Client: The target is an ArsR family transcriptional regulator from Betaproteobacteria.

Target sequence: MSELFEEVANYFSLLCEPTRLKILYAVCNGERSVGDIVNEVESTQANVSRQINMLYRAKILARRKEGTQVYYRVDDEKTVDLCKAVCGRVAAQIGMPSPVVQLPVVAPKRRVAAR

Starting minibinder: MDERLIERILEILEESENLDDLHNDVLDVLEEFREEAEGDEELREEYSSLQLKISEAFAIAEEDAEEEGGDEESEEDAFEAFKEKVREYLEELQ

This is the structural model for those sequences.
Amino acid sequence: MSELFEEVANYFSLLCEPTRLKILYAVCNGERSVGDIVNEVESTQANVSRQINMLYRAKILARRKEGTQVYYRVDDEKTVDLCKAVCGRVAAQIGMPSPVVQLPVVAPKRRVAAR
Amino acid sequence: MDERLIERILEILEESENLDDLHNDVLDVLEEFREEAEGDEELREEYSSLQLKISEAFAIAEEDAEEEGGDEESEEDAFEAFKEKVREYLEELQ
Repeated sequence: MSELFEEVANYFSLLCEPTRLKILYAVCNGERSVGDIVNEVESTQANVSRQINMLYRAKILARRKEGTQVYYRVDDEKTVDLCKAVCGRVAAQIGMPSPVVQLPVVAPKRRVAAR
Repeated sequence: MDERLIERILEILEESENLDDLHNDVLDVLEEFREEAEGDEELREEYSSLQLKISEAFAIAEEDAEEEGGDEESEEDAFEAFKEKVREYLEELQ
């Protein structure tokens, strides 16, 4: 039982960093190269590369190579959905849209995706 | 390109024992020199471009090792291939 909650805490620690959250939002709409992500997140190349590797090794991101380029995409859609939900709630509370990626702010309408 | 940076990276290539350390140490040294190059946008762009190439070469080396089975021999091959890529990039900048 305590082992489970330690693992859950470790999982949330992966999300507990603003640059990593910005990276997730940069790739949530489609595959991105490392260069595209660096340009969108506006952090250093070294920091972005390190953060991407943490997300990849945690299986939150997947990647594929194409020649000499590497593209990252979301692998763990449930984690991204969690982040979007939290981001929407926080943005509504403080009266601002998400600043990293132009994602729809979840309006107070109940949003039920067609299942 | 700063000759001191090239010497630092060559030392990292000789001293590093695995793919992760080599990758992180090279990116970190490049960031140190990029920060010292404030005011020289061409040089900062050269350092950023090299950091990107290194990040992509690292990911490719990891993918190649996984495709070869991910055993100790595959990891050693990927490490050596990555070292050669880093050397190639340094030579292209001189």

Consultant: Every structure and every change in binding described here is a computed prediction, not a measurement.

Client: What does I60Y do? The binder's Ile60, in helix 3, packs against the target's Lys65, Thr68 and Val70.

Consultant: It comes out behind the starting design in the prediction. The mutant has no reliable bound pose, so its contacts are unknown. A large aromatic ring may fit poorly where a compact aliphatic side chain sits.

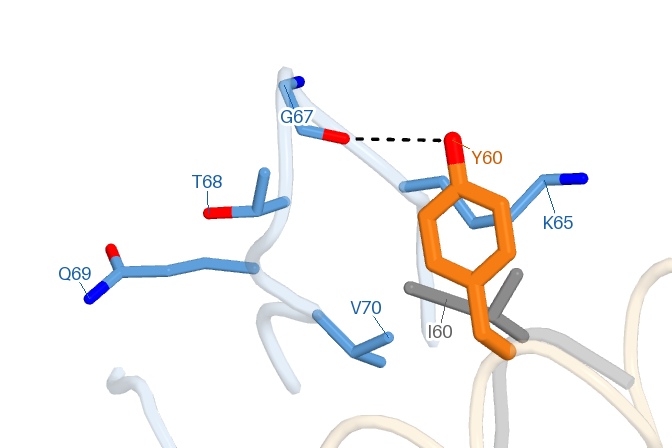
I60Y near the target's Lys65, Thr68 and Val70, with the old side chain gray, the new one orange and target residues blue. Throughout, dashed lines are the polar contacts of just the one model drawn; the description keeps to bonds found in a majority of the models.

Client: And E56Q? The binder's Glu56 only grazes the target's Thr68, Gln69 and Val70.

Consultant: The prediction puts it about level, so the starting design stays. Gln56 rests against Gln69, while the binder's Ser55 loses a hydrogen bond to the target's Gln45. At this side-chain length, the charge seems to matter little.

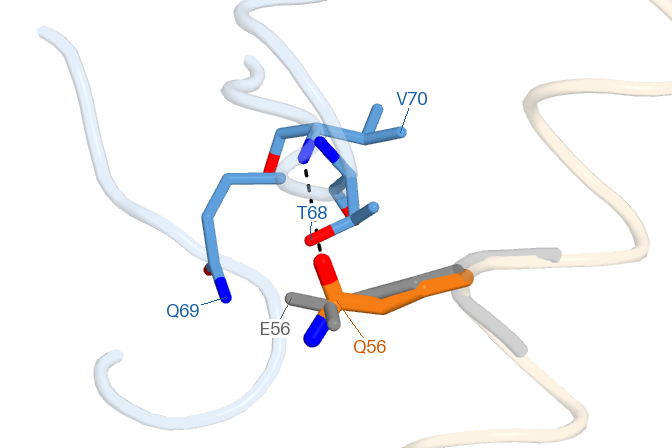
E56Q beside the target's Thr68, Gln69 and Val70.

Client: Over in helix 2, the binder's Glu31 lies against the target's Thr44. How does E31S fare?

Consultant: This one falls behind, with no dependable pose predicted. Serine gives up both reach and negative charge, and this mutant cannot tell us which matters.

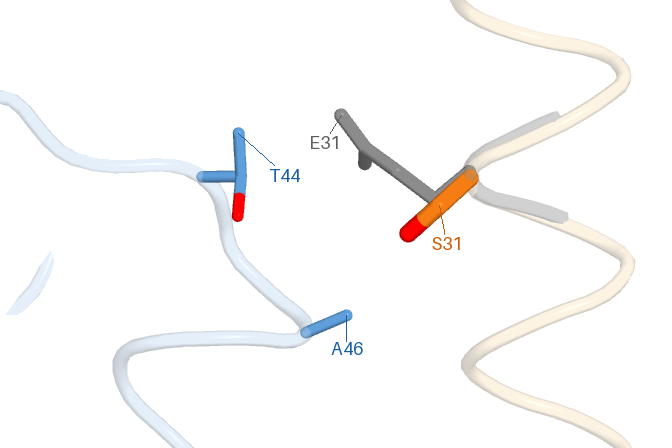
E31S with the target's Thr44 and Ala46.

Client: What about E63M? The binder's Glu63, in helix 3, hydrogen-bonds to the target's Tyr56 and forms a salt bridge with the target's Arg63.

Consultant: It comes out far ahead in the prediction and becomes the best design so far. Met63 lies along the target's Arg63, Arg64, Lys65 and Val70, and the binder's Glu56 now also packs on Val70. The Ser55 bond to Gln45 goes, as does a salt bridge from the binder's Glu67 to Lys65. Arginine and lysine have long hydrocarbon stems, and covering them is probably worth more than exposed polar contacts that compete with water.

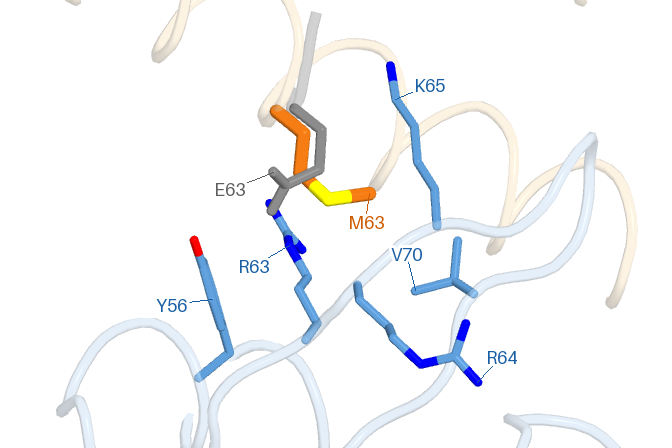
E63M among the target's Tyr56, Arg63, Arg64, Lys65 and Val70.

Client: On that design, what happens with L52P + I60T? The binder's Leu52 sits on the target's Val34 and Gly35, and Ile60 on Lys65, Thr68 and Val70.

Consultant: The pair lands far behind, and the prediction finds no trustworthy pose. Proline could disrupt helix 3, and threonine offers less nonpolar surface than isoleucine, but their effects cannot be separated.

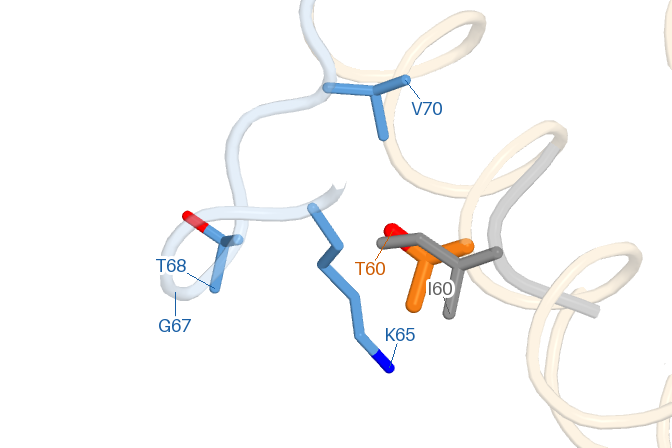
I60T near the target's Lys65, Thr68 and Val70.

Client: The binder's Gln51, also in helix 3, leans on the target's Gln45. What does Q51E give?

Consultant: A mutant predicted to trail the best design so far. Glu51 keeps that contact and adds a hydrogen bond to the backbone of the target's Ala46, and helix 2 gains contacts too. However, the binder's Phe58 leaves the target's Asn53, and the binder's Ala59 leaves Arg63. The new bond may pull the binder into a poorer overall fit.

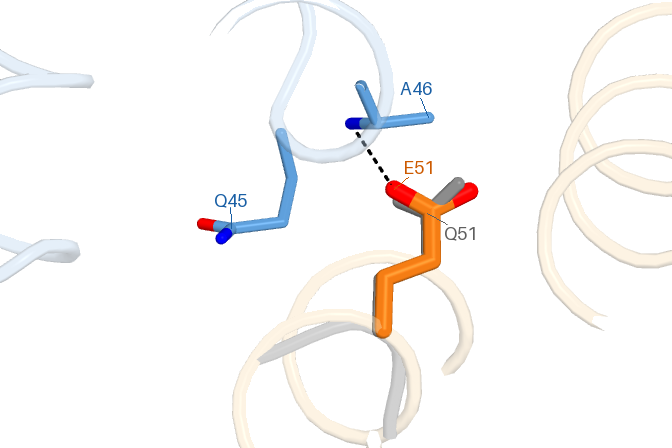
E56D is not involved here, where Q51E sits beside the target's Gln45 and Ala46.

Client: How about E56D + A59Q? The binder's Glu56 packs against the target's Gln69 and Val70, and Ala59 against Arg63 and Val70.

Consultant: Together they come out far behind in the prediction. Gln59 contacts Val70 and hydrogen-bonds to the target's Tyr72, but Asp56 only brushes the surface and Ile60 loses Lys65. The longer side chain at 59 might prop the helix away, though this mutant alone cannot assign blame.

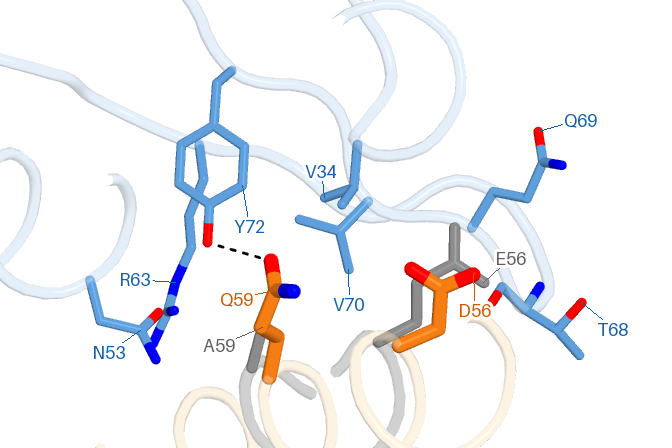
A59Q and E56D with the target's Val34, Arg63, Gln69, Val70 and Tyr72.

Client: What of E32A? The binder's Glu32, in helix 2, has no lasting contact with the target.

Consultant: The prediction is essentially unchanged, and the edit is not kept. Ala32 makes no stable contact either, as suits a position outside the interface.

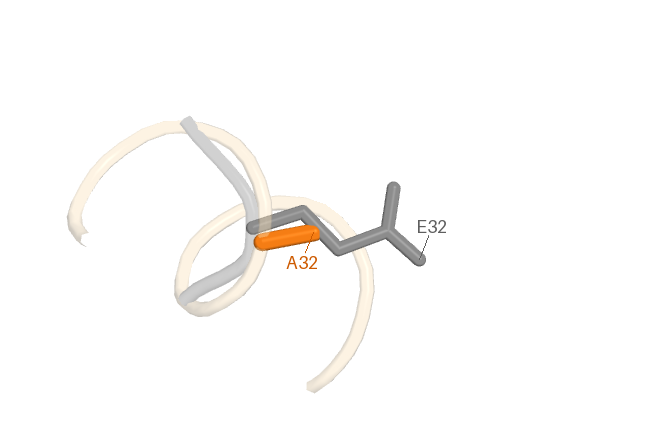
E32A, with no target residue near enough to draw.

Client: And E56D by itself, again replacing the glutamate that rests on the target's Gln69 and Val70?

Consultant: It comes out ahead in the prediction, so the best design so far now carries E63M + E56D. Asp56 keeps the same partners, and the binder's Asn24 gains packing on the target's Arg50. A shorter side chain may settle more easily here, though the contacts say little about why. This also points to A59Q, alone or in combination, as the trouble in the earlier pair.

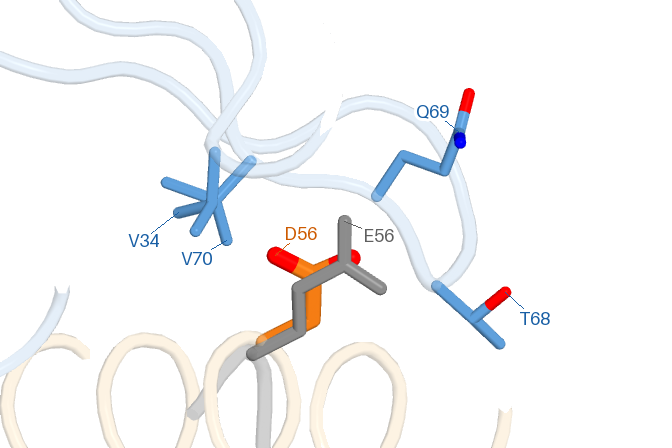
E56D near the target's Val34, Thr68, Gln69 and Val70.

Client: The binder's Ser55, in helix 3, hydrogen-bonds to the target's Ser49. What does S55T do?

Consultant: It ties in the prediction and is not carried forward. Thr55 keeps the bond and also touches the target's Val34. Its extra methyl group reaches nonpolar surface, but apparently adds too little to matter.

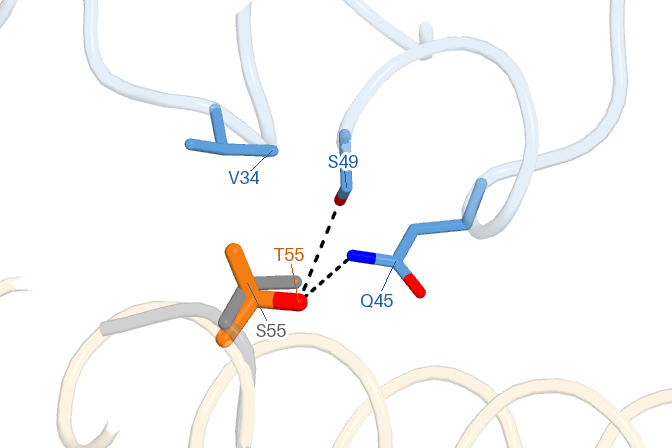
S55T with the target's Val34, Gln45 and Ser49.

Client: What about D20E + L27K in helix 2? The binder's Asp20 forms a salt bridge with the target's Arg57, and Leu27 packs on the target's Ala46.

Consultant: The prediction leaves this mutant far behind. Neither new residue holds a steady contact. Helix 2 also loses its contacts from Asn24 and Asp28 to the target's Arg50, and from Glu31 to Thr44, despite some gains along helix 3. Lysine may be unwelcome on this arginine-rich face, or the longer glutamate may misplace its charge, and either could loosen the helix.

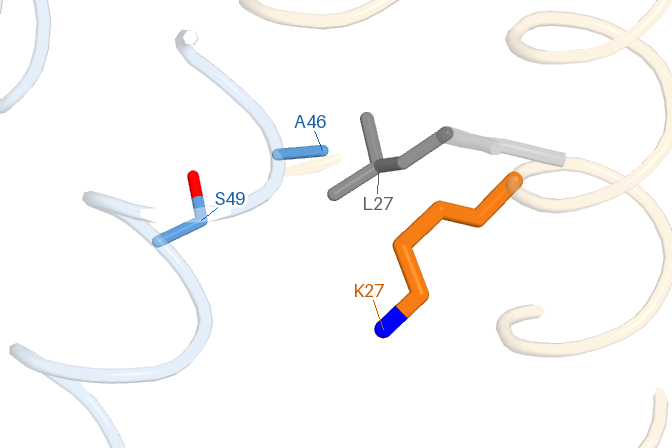
L27K near the target's Ala46 and Ser49.

Client: And D20W + D56M? The binder's Asp20 has that salt bridge to Arg57, while Asp56 lies against the target's Gln69 and Val70.

Consultant: These come out far behind in the prediction. Trp20 packs on the target's Asn53 and Arg57 but cannot form the salt bridge, Met56 keeps the aspartate's partners, and Asn24 loses Arg50. Removing two negative charges opposite a basic surface is a plausible cost, though neither edit is isolated.

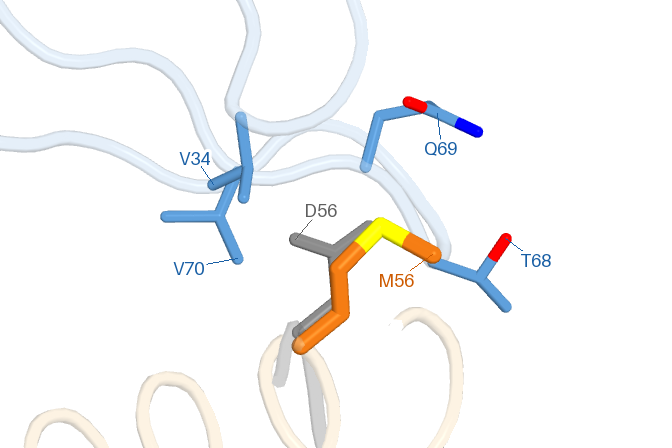
D56M beside the target's Val34, Thr68, Gln69 and Val70.

Client: How does E38A + M63I compare? The binder's Glu38 is in a loop with no steady target contact, and Met63 packs on the target's Arg63, Arg64 and Lys65.

Consultant: It draws about even in the prediction, so neither edit is kept. Ala38 stays out of contact. Ile63 covers Arg63 and Lys65 but not Arg64, and the binder's Glu66 gains a salt bridge to Arg63. Position 63 seems to need nonpolar bulk more than methionine in particular.

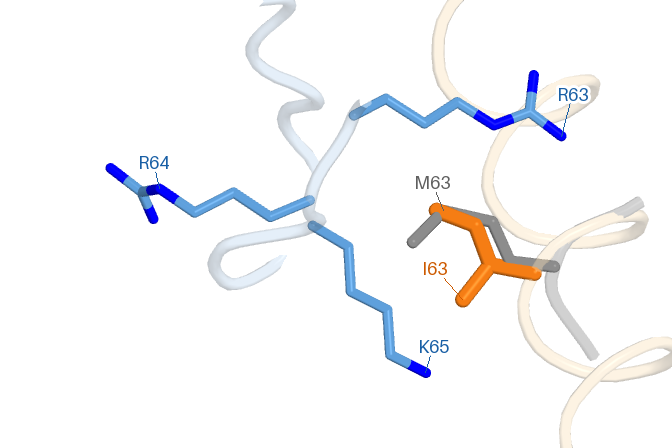
M63I against the target's Arg63, Arg64 and Lys65.

Client: What does I60N do to the spot where the binder's Ile60 packs on the target's Lys65, Thr68 and Val70?

Consultant: The mutant comes out behind in the prediction. Asn60 hydrogen-bonds to Lys65 and to the backbone of Thr68, but the packing on Val70 is gone. Those bonds probably cannot repay the lost nonpolar fit. With the tyrosine result, this suggests that both shape and hydrophobicity matter here.

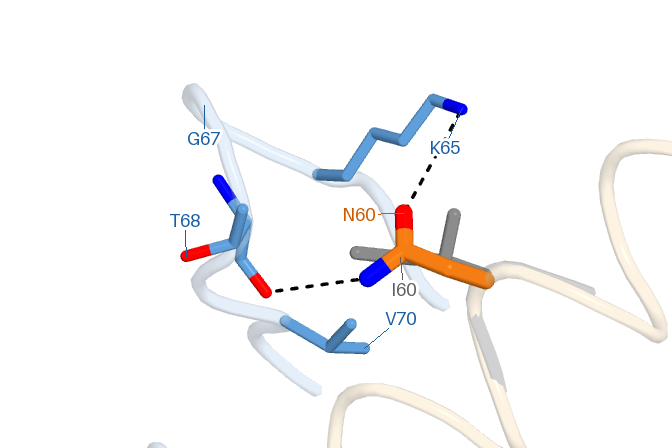
I60N near the target's Lys65, Thr68 and Val70.

Client: And A59G? The binder's Ala59 sits against the target's Arg63 and Val70.

Consultant: Predicted binding slips behind the best design so far. Gly59 hardly reaches either residue. The binder's Asp56 and Ile60 both stop packing on Val70, although Asp56 gains a hydrogen bond to its backbone. Alanine's methyl likely fills a small space, and glycine also tends to destabilize a helix.

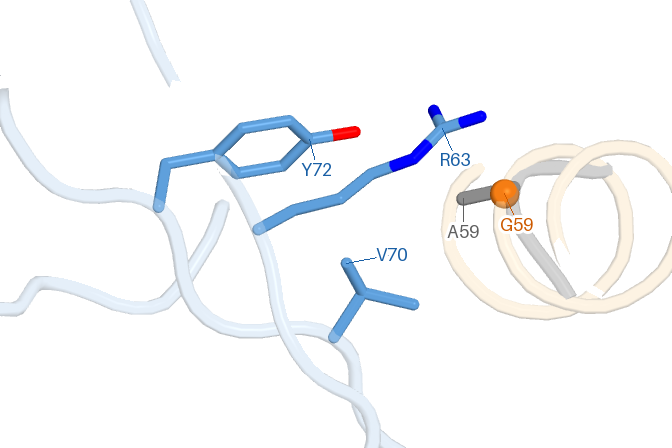
A59G with the target's Arg63, Val70 and Tyr72.

Client: What happens with E31D + S55I? The binder's Glu31 packs on the target's Thr44, and Ser55 hydrogen-bonds to Ser49.

Consultant: The pair comes out ahead in the prediction and joins E63M + E56D in the best design so far. Ile55 packs against the target's Val34, Gln45 and Ser49, while Asp31 just skims Ala46. The binder's Gln51 trades packing on Gln45 for a hydrogen bond, and the Asn24 and Phe58 contacts drop out. Fuller nonpolar packing at 55 is a likely reason, but neither edit appears alone. Unlike serine, Asp31 keeps the negative charge, which may matter more than touching Thr44.

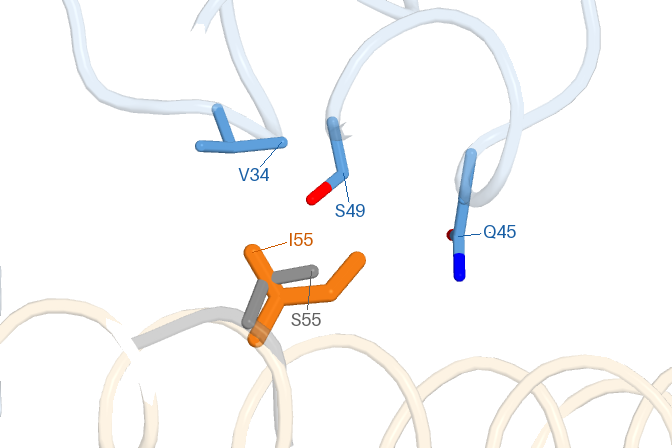
S55I among the target's Val34, Gln45 and Ser49.

Client: From there, what about D56Q + I60A? The binder's Asp56 rests on the target's Gln69 and Val70, and Ile60 on Lys65, Thr68 and Val70.

Consultant: This mutant finishes behind in the prediction. Gln56 shifts to the target's Val34 and hydrogen-bonds to the Thr68 backbone, while Ala60 barely reaches Lys65. The binder's Leu52 and Ile55 also lose Gln45. Neither new residue covers Val70, which may explain the loss, although both edits could contribute.

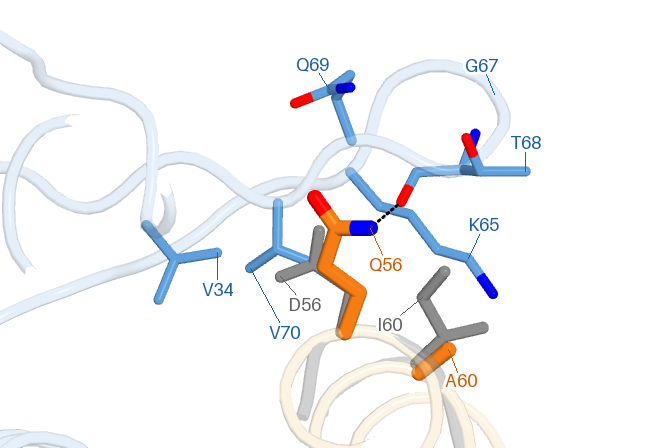
D56Q and I60A near the target's Val34, Lys65, Thr68, Gln69 and Val70.

Client: And I55Q + E62Q? The binder's Ile55 packs on the target's Val34, Gln45 and Ser49, and Glu62, further along helix 3, forms salt bridges with Arg57 and Arg63.

Consultant: The prediction places it far behind. Gln55 still touches Val34 and hydrogen-bonds to Ser49, but leaves Gln45. Gln62 hydrogen-bonds to the target's Asn53 and Arg63 in place of the salt bridges. Neutral hydrogen bonds seem a poor trade for nonpolar packing and charge pairing, though each edit's share is unknown.

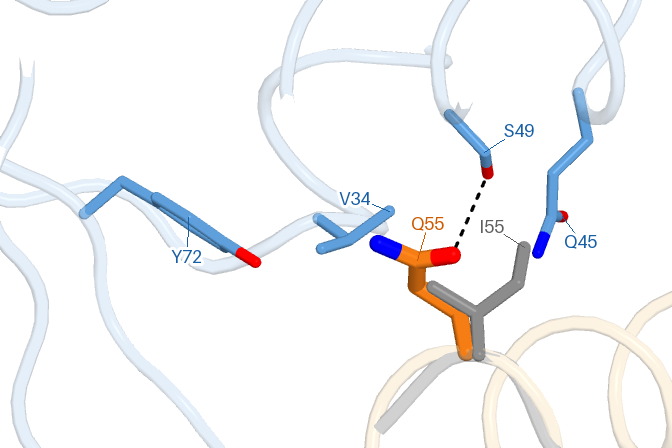
I55Q with the target's Val34, Gln45, Ser49 and Tyr72.

Client: Which design is best overall?

Consultant: The one carrying E31D + S55I + E56D + E63M. It comes out far ahead of the start in the prediction, with a confidently modelled interface.

Final sequence: MDERLIERILEILEESENLDDLHNDVLDVLDEFREEAEGDEELREEYSSLQLKIIDAFAIAEMDAEEEGGDEESEEDAFEAFKEKVREYLEELQ

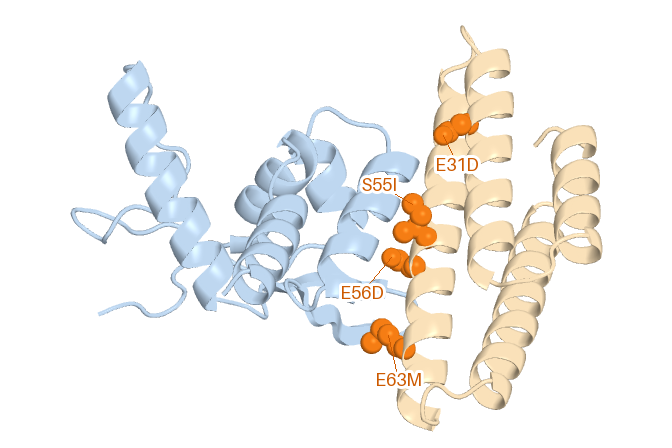
The whole final complex, with the target pale blue, the binder pale orange and side chains that differ from the start as orange spheres.

Client: So what does this target want from a binder?

Consultant: The predictions favor a helix 3 that lays well-fitted nonpolar side chains along the target. The binder's Leu52 and Ile55 cover the target's Val34 and Gln45, with Gln51 hydrogen-bonding alongside. A small Ala59 and an aliphatic Ile60 meet the target's Val70, flanked by a short Asp56. Methionine at binder position 63, or apparently isoleucine, covers the stems of the target's Arg63 and Lys65.

Around that core they favor acidic residues: the binder's Asp20 and Glu62 pair with the target's Arg57, Glu62 also with Arg63, and Asp64 with Lys65. In helix 2, they lean toward keeping Leu27 on the target's Ala46 and an acid at 31. Evidence for positions 20, 27, 52 and 62 comes only from paired edits, and Asp64 is never varied.

They disfavor aromatic or polar replacements for Ile60, glycine and probably glutamine at 59, serine at 31, glutamate at 51 and probably proline within helix 3. Above all, an added hydrogen bond is seldom predicted to pay when it costs close packing.